Shaping a minibinder for a Microvirga DUF6894 protein

The surface that the binder covers on its target, a DUF6894 domain-containing protein from Microvirga, takes in one side of a helix, the neighbouring strands and the loops around them. It mixes hydrophobic side chains with acidic ones. The binder is a 76-residue miniprotein with three helices. All structures and binding effects described here are computed predictions, not laboratory measurements.

Target sequence: MPLYYFHIRNGSDLEQDPEGSELPNLDSAHAEALIVARELAGAIPEFNNDTVIEIADMNGKILLLVPFSEAAKLGSVEQG

Starting binder: MLKKAYEILKSIIENLKKKGGSPTIIGATSYLEEAVEELEEEEEELEEEEEEELVKKILAKAFYAGFKEAQKQKSQ

The predicted pose of the binder on its target:
């Protein structure tokens, strides 16, 4: 499985993921990031609109940006 | 003592414990509890701005702890 890195950006501060996680594909990495961010966003108000998860490959290329605000919106979206 | 950082993190730990149960919450809570213990032992004071940056760094590491715990649960 490919290795995906989940770096956390708070404004200008970037905390790099030193290990990465093996996940089947980028869609899986995106879904996992949203689940984790949604669970933490309600309890950690300091994670706000400036907080972004940067999903990157082993070369540091950013594949996807997942804002915590996106995770919070999913929590408010009606579902079936 | 880093009083502001300590109080912010304690409040967050209480919030996480109220949500409880998930691997994500468990991992983040465990990390933050250890970080709070270190803050309790710290006698130096930081500028307010530096305390805020410290809190952000600690919270990012708590995110990783929660994420890694969730991944362990899925691979089990």
């Amino acid at each position: 499985m490919p290795l995906y890195y989940f770096h956390i950006r708070n404004g200008s501060d970037l905390e790099q993921d030193p290990e990465g996680s093996e996940l089947p594909n980028l869609d899986s990495a995106h879904a996992e990031a949203l689940i984790v961010a949604r669970e933490l966003a309600g309890a950690i108000p300091e994670f706000n609109n400036d907080t972004v998860i940067e999903i990157a490959d082993m070369n540091g290329k950013i594949l996807l940006l997942v804002p915590f605000s996106e995770a919070a919106k999913l929590g408010s979206v009606e579902q079936g | 003592m880093l009083k502001k950082a300590y109080e912010i993190l304690k409040s967050i730990i209480e919030n996480l414990k109220k949500k409880g149960g998930s691997p994500t919450i468990i991992g983040a809570t465990s990390y933050l509890e250890e970080a709070v213990e270190e803050l309790e032992e710290e006698e130096e004071e930081l500028e307010e701005e530096e305390e805020e940056e410290l809190v952000k760094k600690i919270l990012a590491k708590a995110f990783y702890a929660g994420f890694k715990e969730a991944q362990k649960q899925k691979s089990q």

Every change is made in the binder. Each candidate is built from and compared with the baseline, the best design so far, which at first is the starting binder.

How do Ala28 to Leu and Glu53 to Ser alter binding? They are predicted to erode it. On helix 2, Leu28 reaches target Leu40 and Ile44, where alanine only grazed Leu40. On helix 3, Ser53 replaces a like-charge encounter with target Asp13 with a hydrogen bond. Both look helpful locally, but binder Asn15 and Lys19 lose their hydrogen bonds to the target backbone, so the larger leucine may be displacing helix 1. The baseline stays.

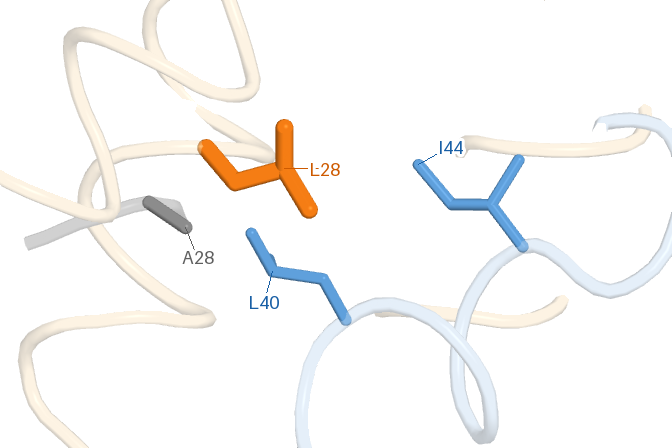
Ala28 to Leu, with the old side chain in gray, the new one in orange, and target Leu40 and Ile44 in blue. These views use one predicted model apiece and draw its polar contacts as dashes; the text goes by what most predictions agree on, which may be fewer bonds.

Do Tyr64 to Asn and Phe67 to Arg disrupt association with the target? No, the prediction is that they promote it. Both sit on helix 3. Asn64 gives up much of the tyrosine's contact but keeps a hydrogen bond to the backbone of target Phe6. Arg67 lies against target Phe6, Glu32 and Val36 as the ring did, while adding a salt bridge to Asp17 and a hydrogen bond to Ser21. Its long stem and charged tip plausibly suit this partly greasy, partly acidic spot. Both changes enter the baseline.

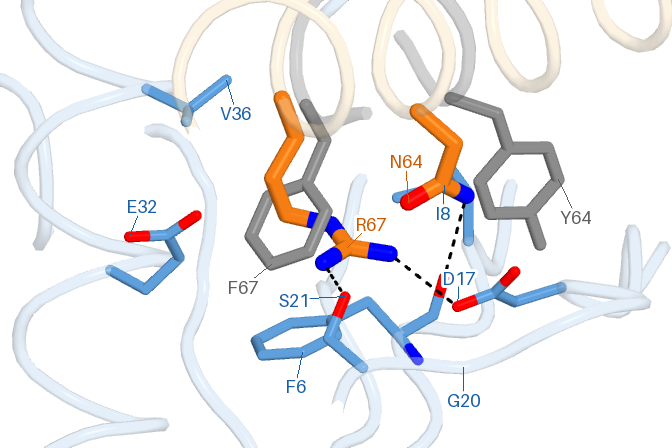
Tyr64 to Asn and Phe67 to Arg, near target Phe6, Asp17, Ser21, Glu32 and Val36.

Is binding gained or reduced with Glu53 to Leu and Lys61 to Glu? Neither; predicted binding is about the same. Leu53 rests against target Asp13 without charge repulsion, but Glu61, further along helix 3, loses the lysine's packing and salt bridge with target Glu15. The effects may cancel, and neither change is kept.

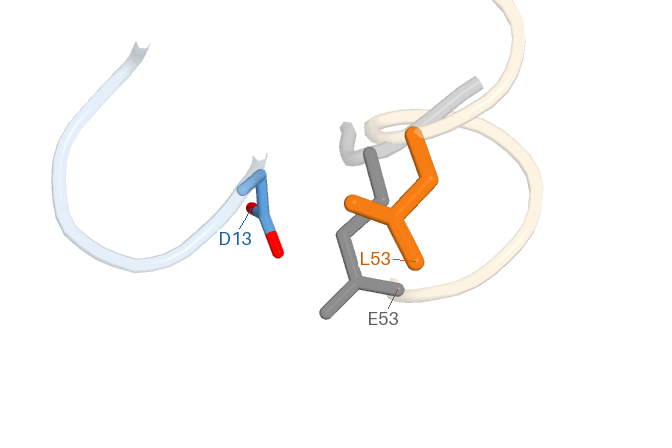
Glu53 to Leu, beside target Asp13.

Are Lys19 to His and Asn64 to Lys good or bad for binding? Bad, as modelled. On helix 1, His19 touches target Ala43 but drops the lysine's hydrogen bonds to the backbone of Glu39 and Ala41. Lys64 trades the bond to target Phe6 for a salt bridge with Glu15 and a backbone bond at Gln16. The original hydrogen bonds may be worth more than their replacements. The baseline holds.

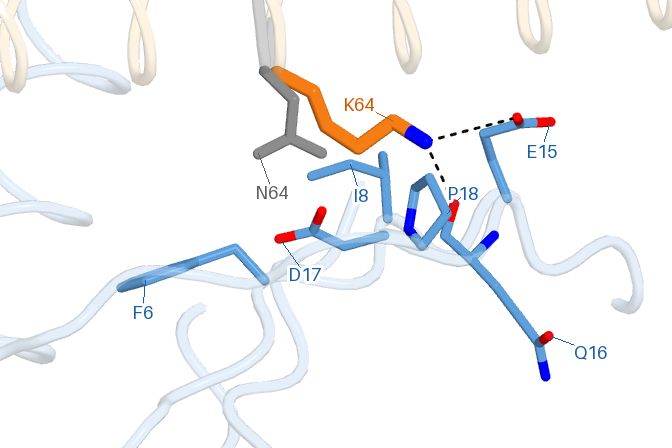
Asn64 to Lys, with target Phe6, Glu15, Gln16 and Asp17.

How is the thermodynamic favourability of binding affected by Asn15 to Lys and Gln71 to Tyr? It is computed to stay about level. Lys15 still touches target Ala43 but no longer bonds to its backbone. Near the end of helix 3, Tyr71 gives up a hydrogen bond to target Ser21 and contact with Glu32, instead lying along Ser21, Glu22 and Leu23 and bonding to the Glu22 backbone. The trade appears even, and the baseline is retained.

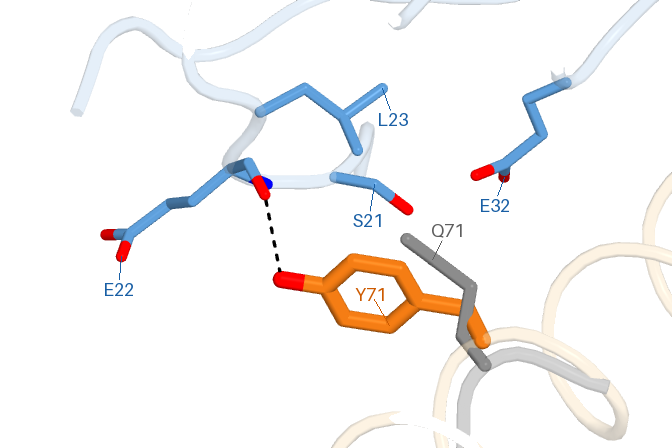
Gln71 to Tyr, among target Ser21, Glu22, Leu23 and Glu32.

How is binding affected by Arg67 to Tyr, Lys68 to Arg and Lys74 to Glu? Negatively, in the prediction. Tyr67 stays against target Phe6 and Val36 but loses the links to Asp17 and Ser21. Arg68 pairs with target Glu19 alone, where lysine also reached Asp17, and Glu74 puts negative charge near target Glu32. Removing positive charge probably suits this acidic patch poorly. All three changes are dropped.

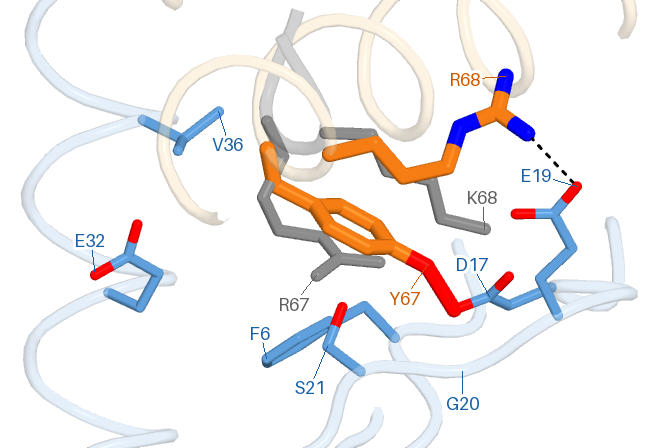
Arg67 to Tyr and Lys68 to Arg, facing target Phe6, Asp17, Glu19, Ser21 and Val36.

What do Ala60 to Val and Lys68 to Thr do to binding? They are expected to weaken it. Val60 meets target Ile8 and Glu15 just as alanine did, but its neighbour, binder Lys61, loses hold of Glu15, perhaps through crowding. The short, neutral Thr68 forfeits the salt bridges to target Asp17 and Glu19. Either change could be responsible, and neither is kept.

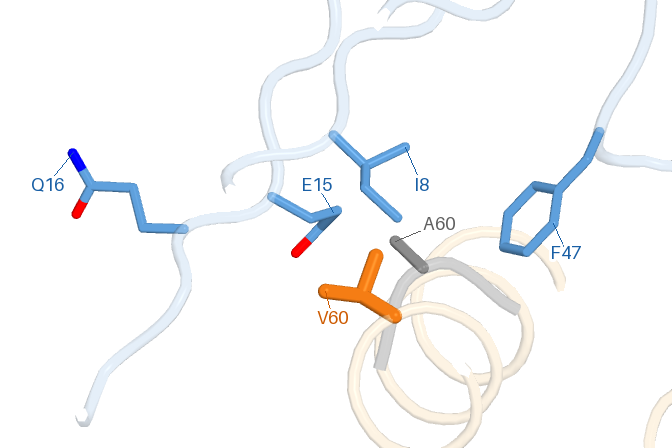
Ala60 to Val, with target Ile8, Glu15, Gln16 and Phe47.

Do Ser22 to Arg and Phe63 to Leu disrupt association? Yes, modelled association suffers. In the loop after helix 1, Arg22 touches target Glu39 without the serine's hydrogen bond. Leu63 remains in the hydrophobic pocket formed by target Ile8, Val36, Leu40, Phe47 and Phe68, but no longer reaches Ile53, suggesting that it fills the space less well. The baseline is unchanged.

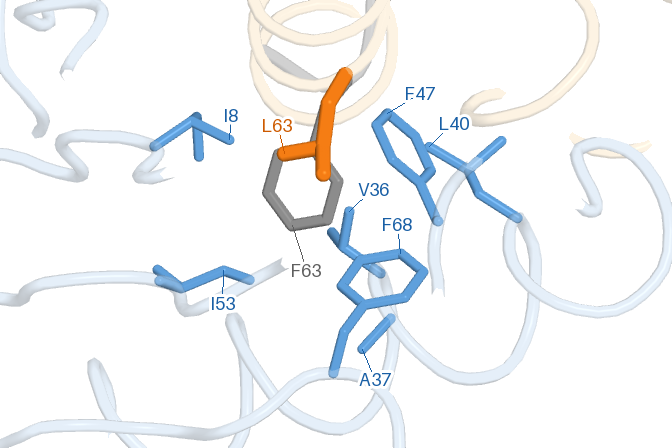
Phe63 to Leu, among target Ile8, Val36, Leu40, Phe47, Ile53 and Phe68.

Is binding gained or reduced with Thr24 to Ile, Lys56 to Phe and Gln71 to Glu? Gained, by prediction. On helix 2, Ile24 loses a hydrogen bond to target Glu39 but extends its packing from Glu39 and Leu40 to Ile35 and Val36. On helix 3, Phe56 spreads over target Ile8, Arg9, Asn10, Asp13 and Phe47, where lysine touched only Asn10. Glu71 keeps the bond to target Ser21. Broader packing is the likely benefit, though no single change can be credited. This candidate becomes the baseline.

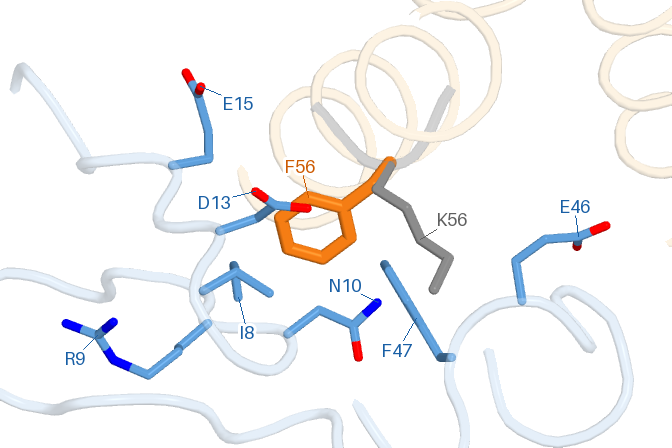
Lys56 to Phe, beside target Ile8, Arg9, Asn10, Asp13 and Phe47.

Are Ile8 to Thr and Lys74 to Arg good or bad for binding? Good, according to the computation. On helix 1, binder Thr8 touches target Glu46 as isoleucine did, and a smaller, more polar group may suit that acidic neighbour. Arg74 forms a salt bridge with target Glu32, where lysine had no lasting contact. That bridge is a plausible explanation, but it is not tested alone. Both changes are carried forward.

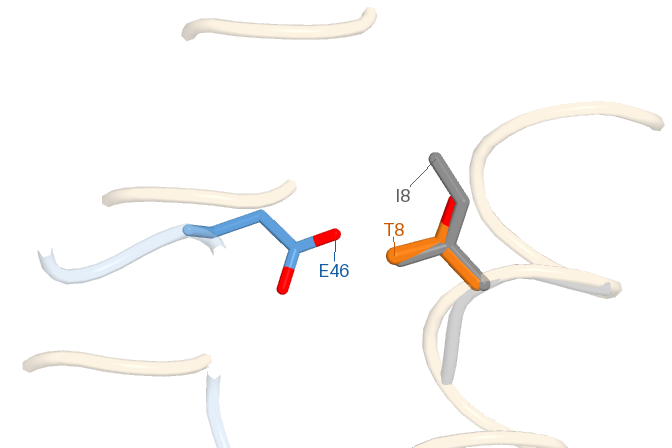
Binder Ile8 to Thr, next to target Glu46.

How does the favourability of binding respond to Ile24 to Val, Leu59 to Ile and Glu71 to Pro? It is predicted to fall sharply. Val24 no longer reaches target Ile35, while Ile59 keeps the leucine's partners, target Ile44, Glu46 and Phe47. Pro71 loses the bond to target Ser21. These modest losses hardly explain so large a fall, though proline may also distort helix 3. The baseline stands.

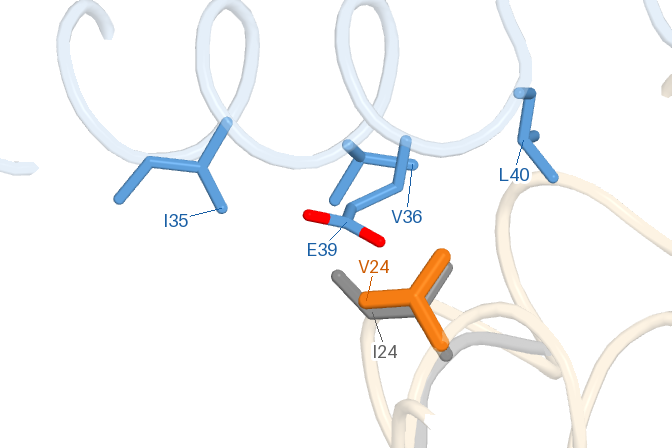
Ile24 to Val, with target Ile35, Val36, Glu39 and Leu40.

How is binding affected by Ser22 to Lys and Ala28 to Leu? Very negatively, as computed. Lys22 replaces the serine's hydrogen bond to target Glu39 with a salt bridge, and Leu28 again reaches target Leu40 and Ile44. Meanwhile, binder Ile24 loses contact with target Ile35 and Leu40. Both candidates containing Leu28 shed contacts elsewhere, which suggests that there is little room for it. Neither change is adopted.

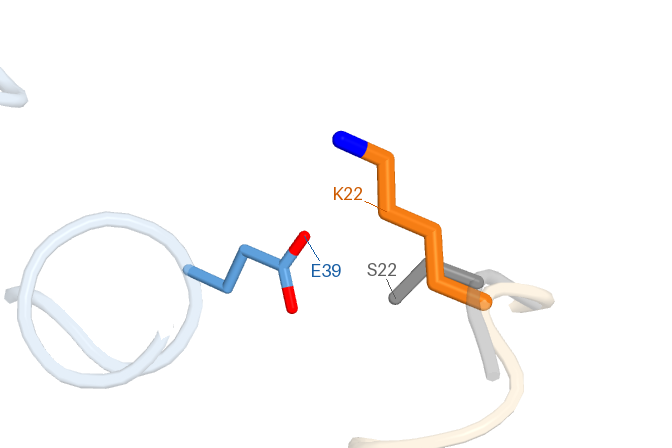
Ser22 to Lys, beside target Glu39.

How do Asn15 to Tyr and Glu53 to Asn alter binding? They erode it in the model. Tyr15 leans on target Gly42 and Ala43 without the asparagine's backbone hydrogen bond, and Asn53 only brushes target Asp13, easing repulsion but giving up packing. Binder Ile12 also leaves target Ile44, and binder Lys19 loses its bond to target Ala41, so helix 1 may sit less snugly. The baseline stays.

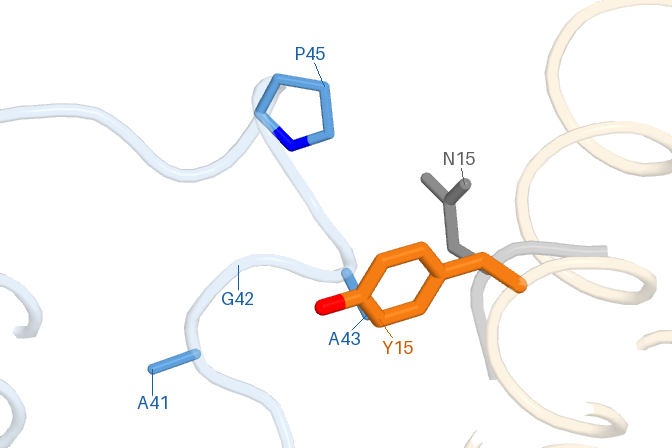
Asn15 to Tyr, near target Ala41, Gly42, Ala43 and Pro45.

Do Ile24 to Ala and Arg67 to Ile disrupt association? Yes, the predicted disruption is severe. Ala24 falls short of target Ile35 and Leu40. Ile67 preserves packing with target Phe6, Glu32 and Val36 but cannot make the arginine's salt bridges to Asp17 and Glu32 or its hydrogen bond to Ser21. Both losses probably contribute, and the candidate is set aside.

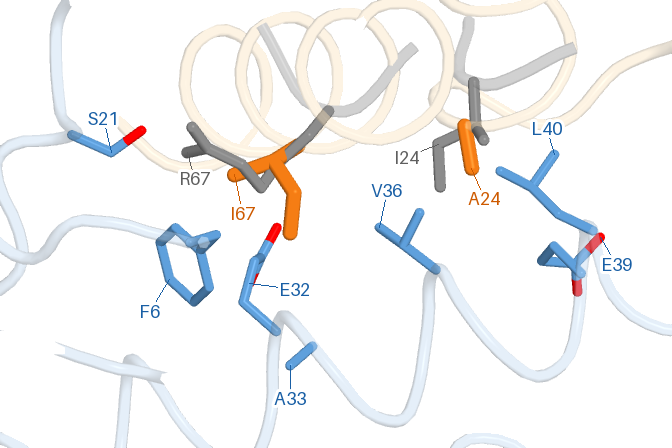
Arg67 to Ile and Ile24 to Ala, with target Phe6, Ser21, Glu32, Val36 and Leu40.

Is binding gained or reduced with Asn15 to Tyr and Arg67 to Ser? Greatly reduced, as modelled. Tyr15 now bonds to the backbone of target Gly42 in place of Ala43. Ser67 loses the arginine's whole network and merely grazes target Val36. The earlier Tyr15 candidate suffers less, which points toward position 67, although the comparison does not isolate it. The baseline holds.

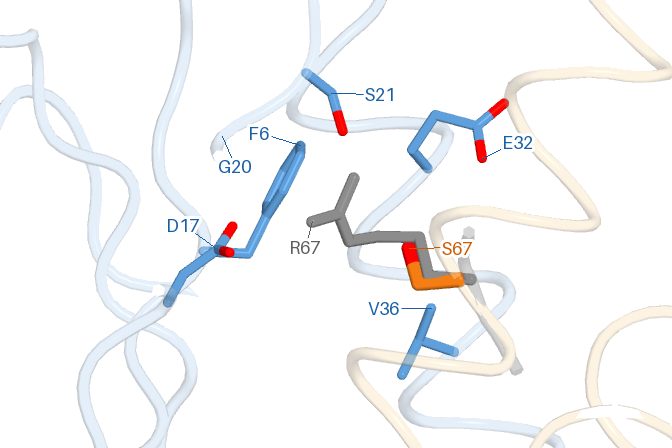
Arg67 to Ser, facing target Phe6, Asp17, Ser21, Glu32 and Val36.

Are Asn15 to Ser, Ala60 to Glu and Lys61 to His good or bad for binding? Very bad, by prediction. Ser15 loses the backbone bond to target Ala43, and His61 loses touch with target Glu15. Glu60 occupies the alanine's place against target Ile8 and Glu15, where a larger, negative group between a hydrophobic residue and an acid is probably costly. None of these changes is kept.

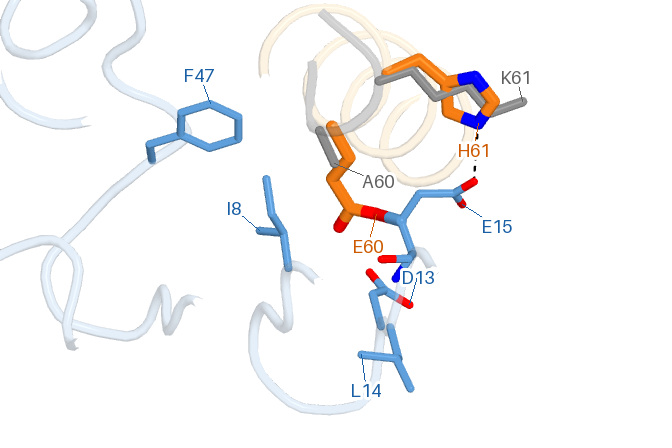
Ala60 to Glu and Lys61 to His, near target Ile8, Asp13, Glu15 and Phe47.

The best design overall carries Ile8 to Thr, Thr24 to Ile, Lys56 to Phe, Tyr64 to Asn, Phe67 to Arg, Gln71 to Glu and Lys74 to Arg. It is predicted to bind far better than the starting binder, and its interface is modelled with confidence.

Final binder: MLKKAYETLKSIIENLKKKGGSPIIIGATSYLEEAVEELEEEEEELEEEEEEELVFKILAKAFNAGRKEAEKQRSQ

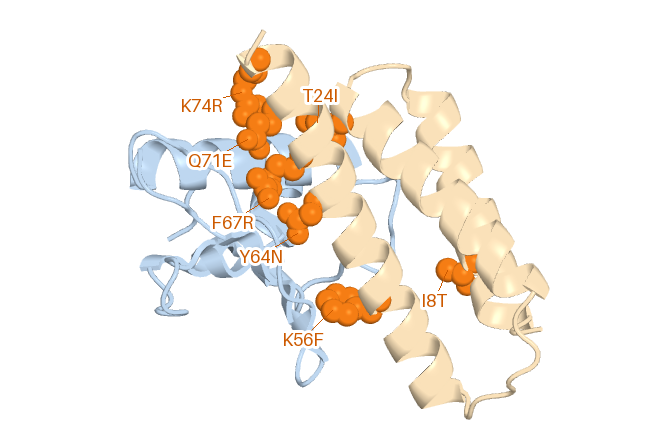
The whole final complex, with the target in pale blue, the binder in pale orange and the side chains that differ from the start as orange spheres.

What does this target want from a binder? Because the changes come in groups, the preference at each position is an inference. The predictions favour a hydrophobic centre, with binder Phe63 filling the pocket, Phe56 and Leu59 meeting target Phe47, and Ile24 lying along the target helix. Beside it, they favour long, positive side chains, with binder Arg67, Lys68 and Arg74 facing the acidic patch of target Asp17, Glu19 and Glu32. Arginine looks especially suitable at 67, where it supplies both packing and charge. They also favour keeping the hydrogen bonds from binder Asn15, Lys19 and Asn64 to the target backbone, and from binder Ser22 to target Glu39.

The predictions disfavour extra bulk at binder positions 28 and 60, smaller side chains at 24 and 63, loss of positive charge at 67 and 68, and proline at 71. Above all, they favour new contacts that leave the surrounding packing and backbone hydrogen bonds largely in place.